Side-chain changes in an antibody Fv designed against yeast SGF29

The target is the C-terminal domain of SAGA complex subunit SGF29 from Saccharomyces cerevisiae.

Target sequence (residues cited without a prefix): PNAPILVGSEVAYKPRRGSADGEWIQCEVLKVVADGTRFEVRDPEPDELGNSGKVYKCNRKELLLIPPGFPTKNYPPGTKVLARYPETTTFYPAIVIGTKRDGTCRLRFDGEEEVDKETEVTRRLVLPSPTALAN

Starting Fv (heavy chain H: and light chain L:, each numbered sequentially): VH: EVQLVQSGAEVKKPGSSVKVSCKASGGTLSVKYISWVRQAPGQGLEWMGGINLTSGTTNYAQKFQGRVTITADESTSTAYMELSSLRSEDTAVYYCARIDQYHFGLASWGQGTLVTVSS VL: NFMLTQPHSVSESPGKTVTISCTRSSGKSIGFNVYWYQQRPGSAPTTVIYRNYERSSGVPDRFSGSIDSSSNSASLTISGLKTEDEADYYCQSYHVFKKISVFGGGTKLTVL

Structure prediction before any mutation:
Amino acid sequence: PNAPILVGSEVAYKPRRGSADGEWIQCEVLKVVADGTRFEVRDPEPDELGNSGKVYKCNRKELLLIPPGFPTKNYPPGTKVLARYPETTTFYPAIVIGTKRDGTCRLRFDGEEEVDKETEVTRRLVLPSPTALAN
Amino acid sequence: EVQLVQSGAEVKKPGSSVKVSCKASGGTLSVKYISWVRQAPGQGLEWMGGINLTSGTTNYAQKFQGRVTITADESTSTAYMELSSLRSEDTAVYYCARIDQYHFGLASWGQGTLVTVSS
Amino acid sequence: NFMLTQPHSVSESPGKTVTISCTRSSGKSIGFNVYWYQQRPGSAPTTVIYRNYERSSGVPDRFSGSIDSSSNSASLTISGLKTEDEADYYCQSYHVFKKISVFGGGTKLTVL
Repeated sequence: PNAPILVGSEVAYKPRRGSADGEWIQCEVLKVVADGTRFEVRDPEPDELGNSGKVYKCNRKELLLIPPGFPTKNYPPGTKVLARYPETTTFYPAIVIGTKRDGTCRLRFDGEEEVDKETEVTRRLVLPSPTALAN
Repeated sequence: EVQLVQSGAEVKKPGSSVKVSCKASGGTLSVKYISWVRQAPGQGLEWMGGINLTSGTTNYAQKFQGRVTITADESTSTAYMELSSLRSEDTAVYYCARIDQYHFGLASWGQGTLVTVSS
Repeated sequence: NFMLTQPHSVSESPGKTVTISCTRSSGKSIGFNVYWYQQRPGSAPTTVIYRNYERSSGVPDRFSGSIDSSSNSASLTISGLKTEDEADYYCQSYHVFKKISVFGGGTKLTVL
């Protein structure tokens, strides 16, 4: 969580106007300025004309690093996380139910209406929640 | 820019079926998701369902479940919407639209296909 | 499942500002992201706002979107109103987990 964010890093970006659902969108870091305190990130989704995706200017508080490697430490059950929902590029709040042997996280996404519905997400795409209360 | 071209207007009798086509072409992006939306005269937009053109996976609005079938031919980038057991209240303009894979909004819209159901 | 409620009509004079609301009927659900479509008479709809805030290419910056989580609503605001803005406006949201799309009832904007 404290690793540096560099040009080319994959990040989850928090839109400045606040999300009603606590979601973050996956972006790529294009620029790091002001001695590492300011960033420009790009939504990888091209616009409807095929032009480059939207670029956002932001600070470190609005970013979570998506680790490039394979995290080795599992989250305990009950941990509040941000996880990328399958077939999307958007991270949503969830709670860890458990971890499979290969590190895949079994999650319950906030707002899931189906009773006991679990969704599996690869560990790399499960990030610490910035608003989580650890104790 | 992705362009969506729909088949022409149709006049149908109650109890029959209609199949509307929607061909995607152009632009720098592969079209993967198509949604179908209809609009009765003087009314609002009503979502019918959609399809992932690559996997063939479909989702339908509850109102149309059992009467609508959405299919696709990935090789021609064409989606089809078939509505069966037509009634006069099915008279509407039927639109297809590209779904933005990452943002789930409707982007490029087809020109619309008027389907008139009359005896 | 949820519904989206819009006012049936709004009107305002050229040069002024109008706001069109879109209220979700249920309590919060994940994935409340609102898209706005403009439909001029006799034409297919066009997308003006993606994902609460993002204008489509070519849409003037006098169009803006916002969301208010405390009232479970979204708004489309058009400033510097022009006669060409007269149209029907629809909000839409997608329920990510149920994979369904929901439209609001539409708002007729009259520019007087």

Every structure and outcome here is a computed prediction, and no binding has been measured.

Design 1. L:Ile30Phe + L:Phe32Lys adds an aromatic ring to CDR-L1 and exchanges another for a positive charge. The starting Fv, which is the first working design, has no reliably predicted placement on the target, so neither original residue has assignable contacts. By the score, the variant is level with it and is not kept. Its placement is also uncertain.

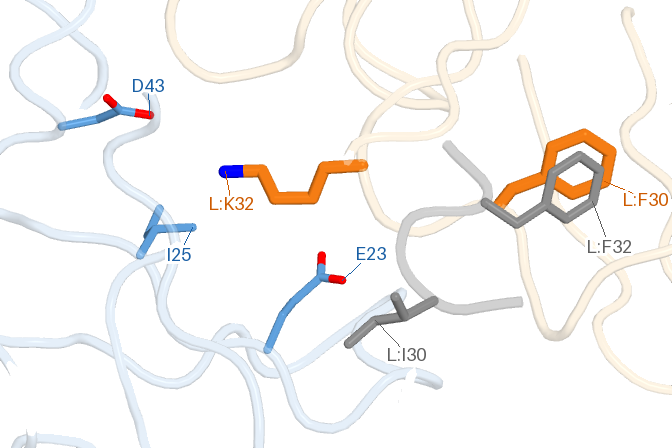
L:Ile30Phe + L:Phe32Lys near Glu23, Ile25 and Asp43, with the previous binder overlaid on the new pose, old side chains in gray, new ones in orange and target residues in blue. The close-ups each come from a single predicted structure, whose polar contacts are dashed; the discussion ignores those that don't recur across predictions.

Design 2. H:Phe104Asp replaces a hydrophobic CDR-H3 ring, whose partners are unknown, with a small carboxylate. The score is essentially unchanged, and the working design stands. No dependable binding mode emerges.

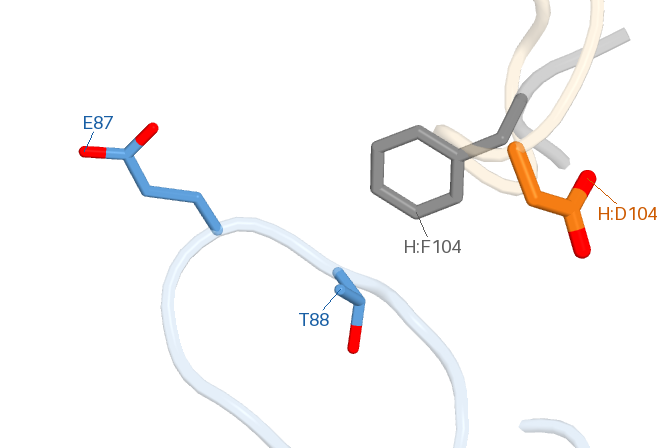
H:Phe104Asp with target Glu87 and Thr88.

Design 3. L:Arg51Thr trades a long, cationic CDR-L2 side chain, again without defined contacts, for a short, neutral one. The result is inferior by the score, so arginine stays. The positive charge may be useful against acidic target residues, but neither model is certain enough to supply a structural explanation.

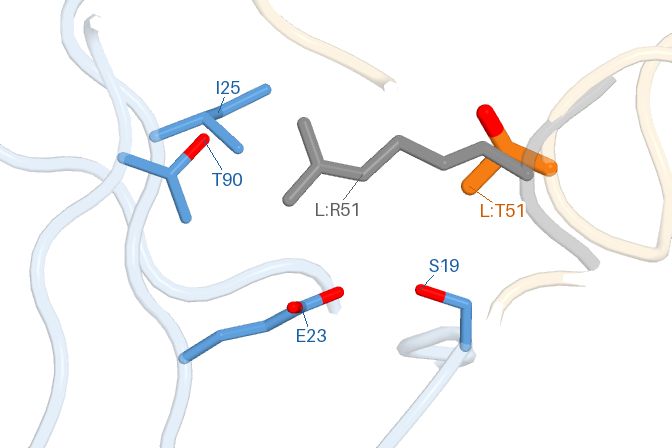
L:Arg51Thr with target Ser19, Glu23, Ile25 and Thr90.

Design 4. L:Asn33Thr substitutes a branched, hydroxyl-bearing side chain for a CDR-L1 amide with no established partner. This design ties with the working design and is set aside. Where the Fv sits remains unresolved.

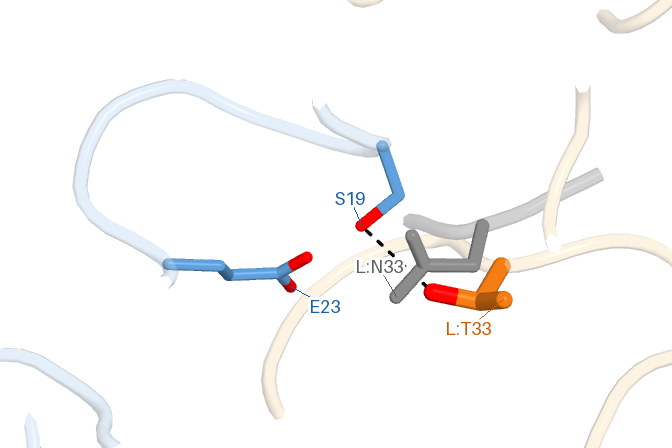
L:Asn33Thr with target Ser19 and Glu23.

Design 5. H:Tyr102Asp puts a short acid in place of a bulky CDR-H3 phenol whose surroundings are undefined. It is neither superior nor inferior by the score, and tyrosine is retained. The aspartate's contacts cannot be assigned either.

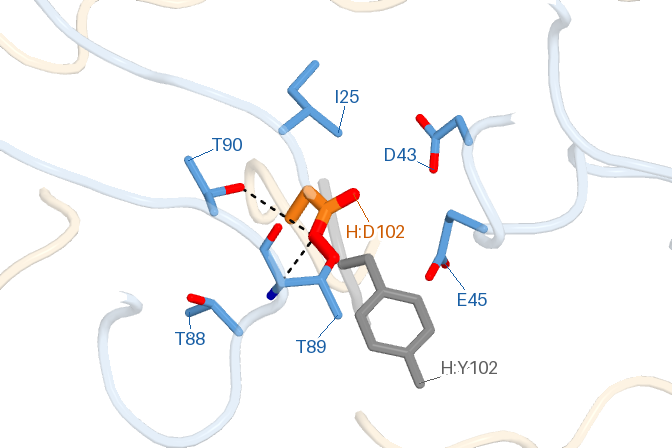
H:Tyr102Asp with target Ile25, Asp43, Glu45 and Thr88 to Thr90.

Design 6. L:Tyr53Asp makes the same aromatic-to-acid exchange in CDR-L2, where the tyrosine's contacts are likewise unknown. The two designs score alike, and the change is dropped. The predicted complex is still too uncertain to interpret.

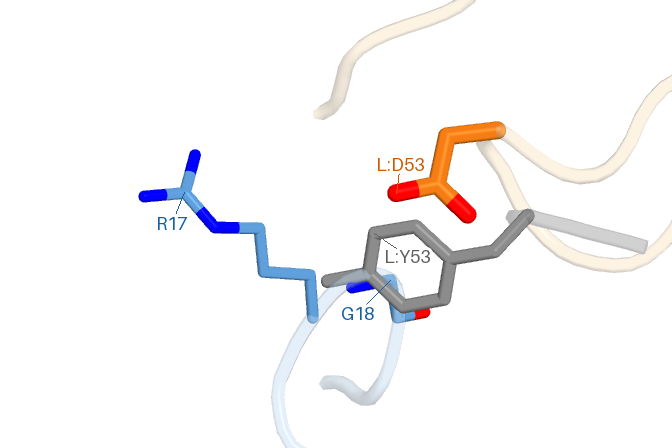
L:Tyr53Asp with target Arg17 and Gly18.

Design 7. L:Val96Met gives CDR-L3 a longer, more flexible hydrophobic side chain in place of a valine with no assignable partners. The score is comparable to that of the working design, which is kept. Methionine does not settle the orientation of the Fv.

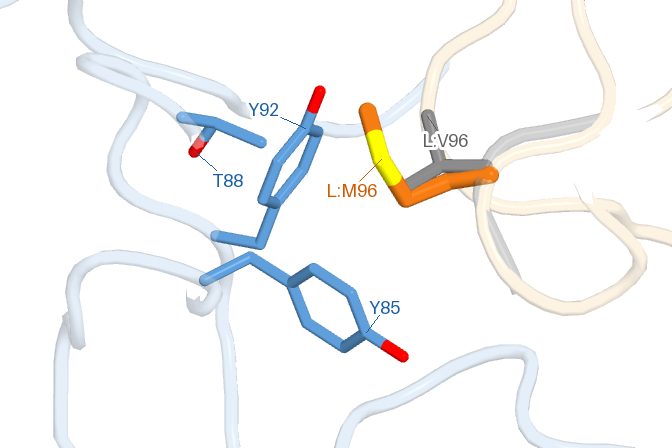
L:Val96Met with target Tyr85, Thr88 and Tyr92.

Design 8. L:Phe32His + L:Tyr53Glu makes two aromatic positions more polar, one in CDR-L1 and one in CDR-L2, neither with defined contacts. The pair is equivalent by the score and yields no trustworthy pose. The starting Fv remains the working design.

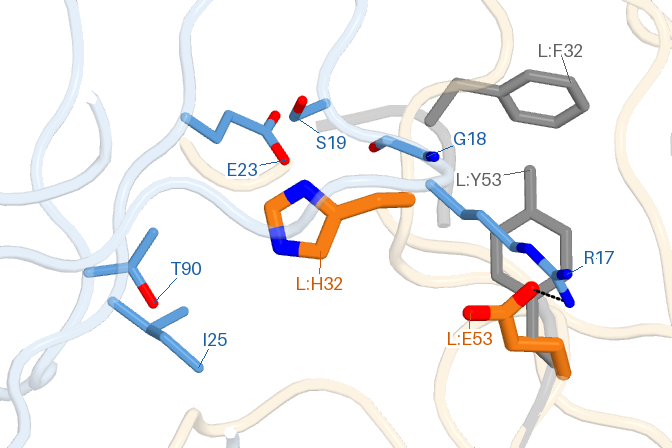
L:Phe32His + L:Tyr53Glu with target Arg17 to Ser19, Glu23, Ile25 and Thr90, the previous binder overlaid on the new pose.

Design 9. H:Tyr102His + L:Gly31Leu + L:Asn33Ser places an imidazole in CDR-H3, while CDR-L1 gains a hydrophobic side chain and has a polar one shortened. None of the original residues has reliable contacts. The combination is far superior by the score and becomes the working design. The Fv now has a defined pose, in which H:His102 lies against Ile25, Asp43 and Thr89. It hydrogen-bonds to Asp43 and Thr89, and through its backbone to Thr90. L:Leu31 rests on Tyr92, whereas L:Ser33 makes no persistent contact. Histidine can both donate and accept hydrogen bonds, and may suit this site because it is smaller than tyrosine and, unlike the aspartate of design 5, is not repelled by Asp43. However, no variant separates the contributions of the three changes.

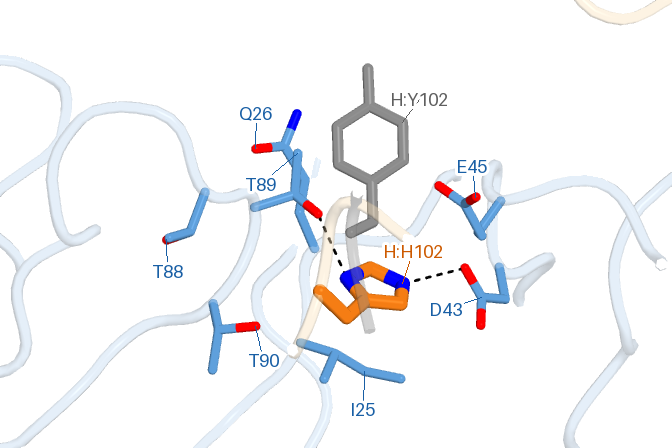
H:Tyr102His with target Ile25, Gln26, Asp43, Glu45 and Thr88 to Thr90.

Design 10. L:Ser29Glu adds a negative charge at a CDR-L1 position that has no lasting contact with the target. The score hardly moves, and serine is kept. The glutamate lies near the similarly charged Glu113. Elsewhere, new contacts include a main-chain hydrogen bond between H:Gln101 and Thr89, while H:His103 loses its bond to Glu23 and L:Tyr53 leaves Gly18. These gains and losses may offset one another.

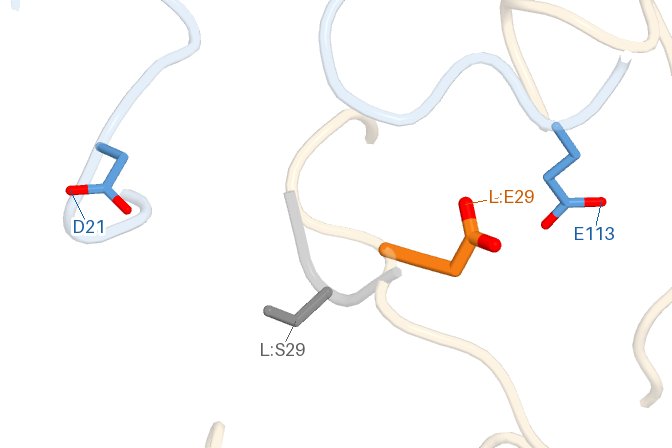
L:Ser29Glu with target Asp21 and Glu113.

Design 11. L:Ile30Trp introduces a large indole into CDR-L1, where isoleucine touches Asp21. By the score this design is superior, and it is carried forward. The tryptophan lies against Tyr92, Pro93 and Asp110 instead, and H:His102 gains contact with Glu45. A broad aromatic face is plausibly a better match for tyrosine and proline rings than an aliphatic side chain is for aspartate.

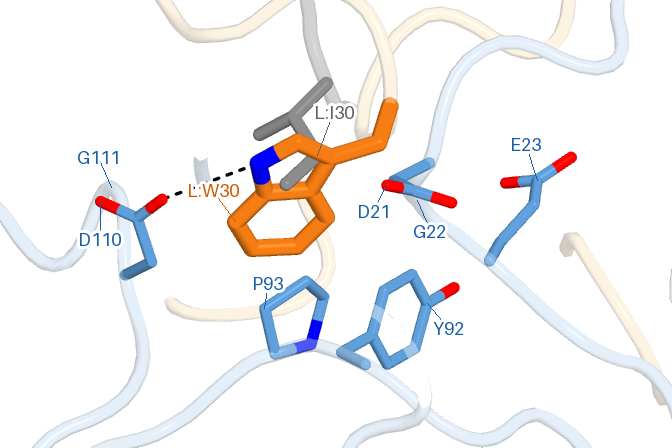
L:Ile30Trp with target Asp21 to Glu23, Tyr92, Pro93, Asp110 and Gly111.

Design 12. H:Thr57Asn + H:Gln101Pro alters CDR-H2 and CDR-H3. The threonine has no stable partner. The glutamine contacts Thr88 and Thr89, hydrogen-bonds to the Glu87 backbone, and bonds through its own backbone to Glu45. The pair scores on a par with the working design and is not adopted. H:Asn57 hydrogen-bonds to Glu87, while H:Pro101 sits against Glu45 and Thr89 and bonds to the latter through its backbone. Proline lacks the backbone NH needed for the former bond to Glu45. The salt bridge from H:Arg98 to Glu45 also disappears, as does the close approach of the acidic H:Asp100 to that residue. One set of interactions seems to replace another of similar value.

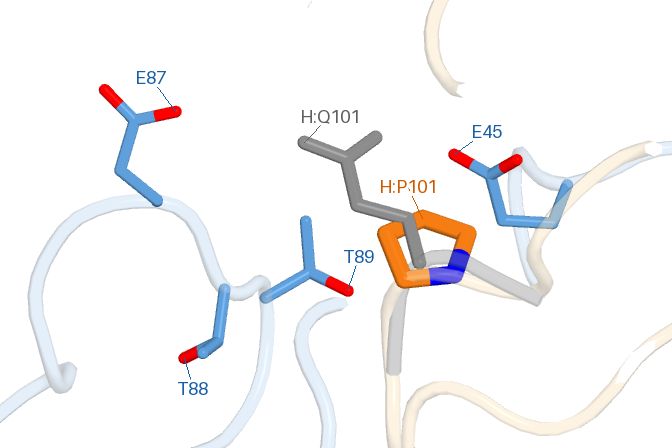
H:Gln101Pro with target Glu45, Glu87, Thr88 and Thr89.

Design 13. L:Trp30Phe shrinks the ring that meets Tyr92, Pro93 and Asp110. The score shows no clear difference, so tryptophan stays. Phenylalanine makes no consistent target contact, although nearby L:Lys28 reaches Glu113 and L:Leu31 reaches Glu23. The indole's contacts therefore do not fully explain design 11. Either aromatic residue may support a more suitable loop conformation than the β-branched isoleucine does.

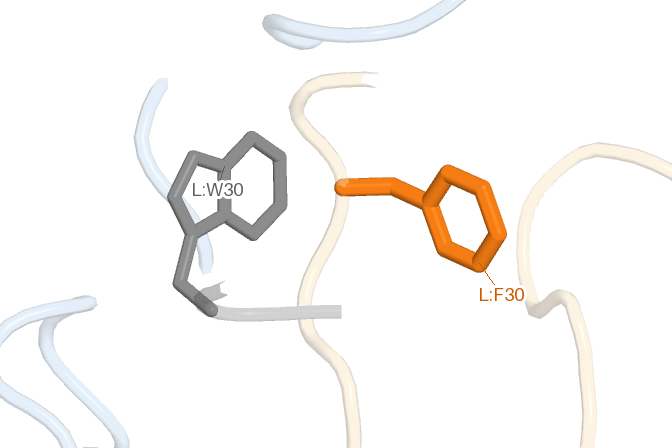
L:Trp30Phe, with the previous binder overlaid on the new pose and no target residue near enough to draw.

Design 14. H:Phe104Asn replaces the CDR-H3 ring resting on Thr88 with a small amide. The outcome is about even by the score, leaving the working design in place. Asparagine only grazes Glu23, Thr90 and Tyr92, and the Fv shifts, rearranging the contacts of H:Gln101 to H:His103. The ring may help to set the pose, but the loop appears able to compensate for its removal.

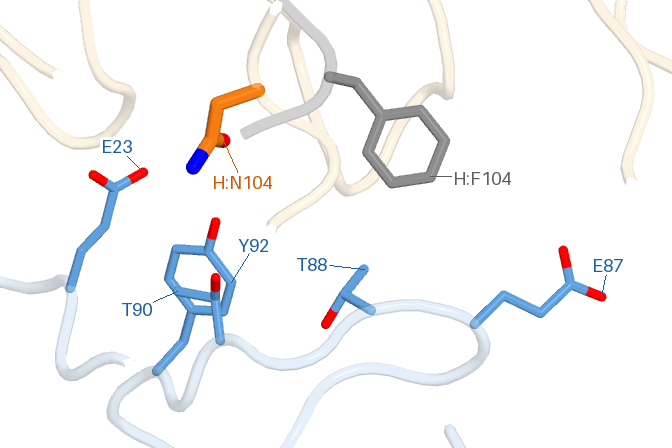
H:Phe104Asn with target Glu23, Glu87, Thr88, Thr90 and Tyr92.

Design 15. H:His103Asn + H:Ala107Leu changes two CDR-H3 residues. The histidine lies against Glu23 and hydrogen-bonds to it, and the alanine just brushes Glu48. This pair is superior by the score and is adopted. H:Asn103 hydrogen-bonds to both Glu23 and Tyr92, and H:Leu107 contacts Glu45. In the light chain, L:Phe32 and L:Phe97 take over from L:Leu31 against Tyr92, and the L:Ser33 backbone bonds to Glu23. The compact amide may let the neighbouring loops close around Tyr92, while leucine may cover the aliphatic part of Glu45. Neither change is tested alone.

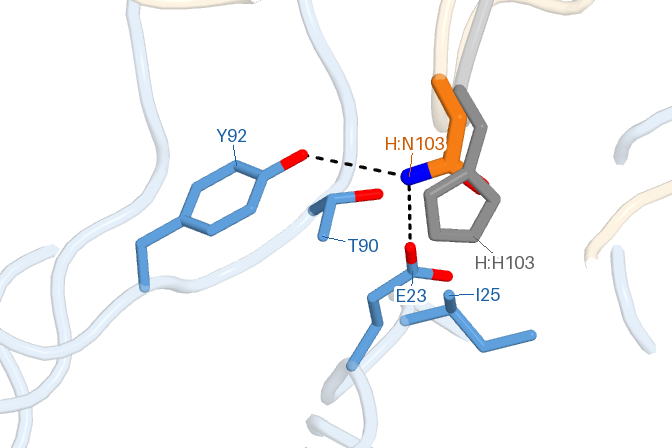
H:His103Asn with target Glu23, Ile25, Thr90 and Tyr92.

Design 15 is the best overall and is far superior to the starting Fv by the score, with an interface predicted at moderate confidence. It carries H:Tyr102His + H:His103Asn + H:Ala107Leu + L:Ile30Trp + L:Gly31Leu + L:Asn33Ser.

Final Fv: VH: EVQLVQSGAEVKKPGSSVKVSCKASGGTLSVKYISWVRQAPGQGLEWMGGINLTSGTTNYAQKFQGRVTITADESTSTAYMELSSLRSEDTAVYYCARIDQHNFGLLSWGQGTLVTVSS VL: NFMLTQPHSVSESPGKTVTISCTRSSGKSWLFSVYWYQQRPGSAPTTVIYRNYERSSGVPDRFSGSIDSSSNSASLTISGLKTEDEADYYCQSYHVFKKISVFGGGTKLTVL

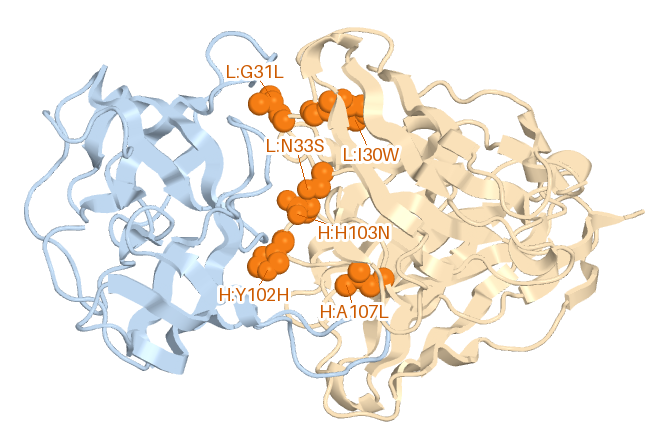
The final complex, with the target in pale blue, the binder in pale orange and side chains that differ from the start as orange spheres.

Against this acidic surface, the predictions favor a CDR-H3 with compact hydrogen-bond donors: H:His102 for Asp43 and Thr89, and H:Asn103 for Glu23 and Tyr92. They are accompanied by the hydrophobic H:Leu107 on Glu45 and the small, polar L:Ser33 at Glu23, although all four are supported only as parts of combined changes. Aromatic L:Phe32 and L:Phe97, together with L:Val96, cover the patch formed by Tyr85 and Tyr92. Basic residues meet the carboxylates, pairing L:Arg51 with Asp43, H:Arg98 with Glu45 and L:Lys98 with Glu113. An aromatic residue is preferred to isoleucine at L:30, perhaps indirectly, since the tryptophan is not among the final model's contacts.

The predictions argue against replacing L:Arg51 with a short, neutral residue such as threonine. They also give no reason to add negative charge, as none of the designs that introduce aspartate or glutamate is superior by the score.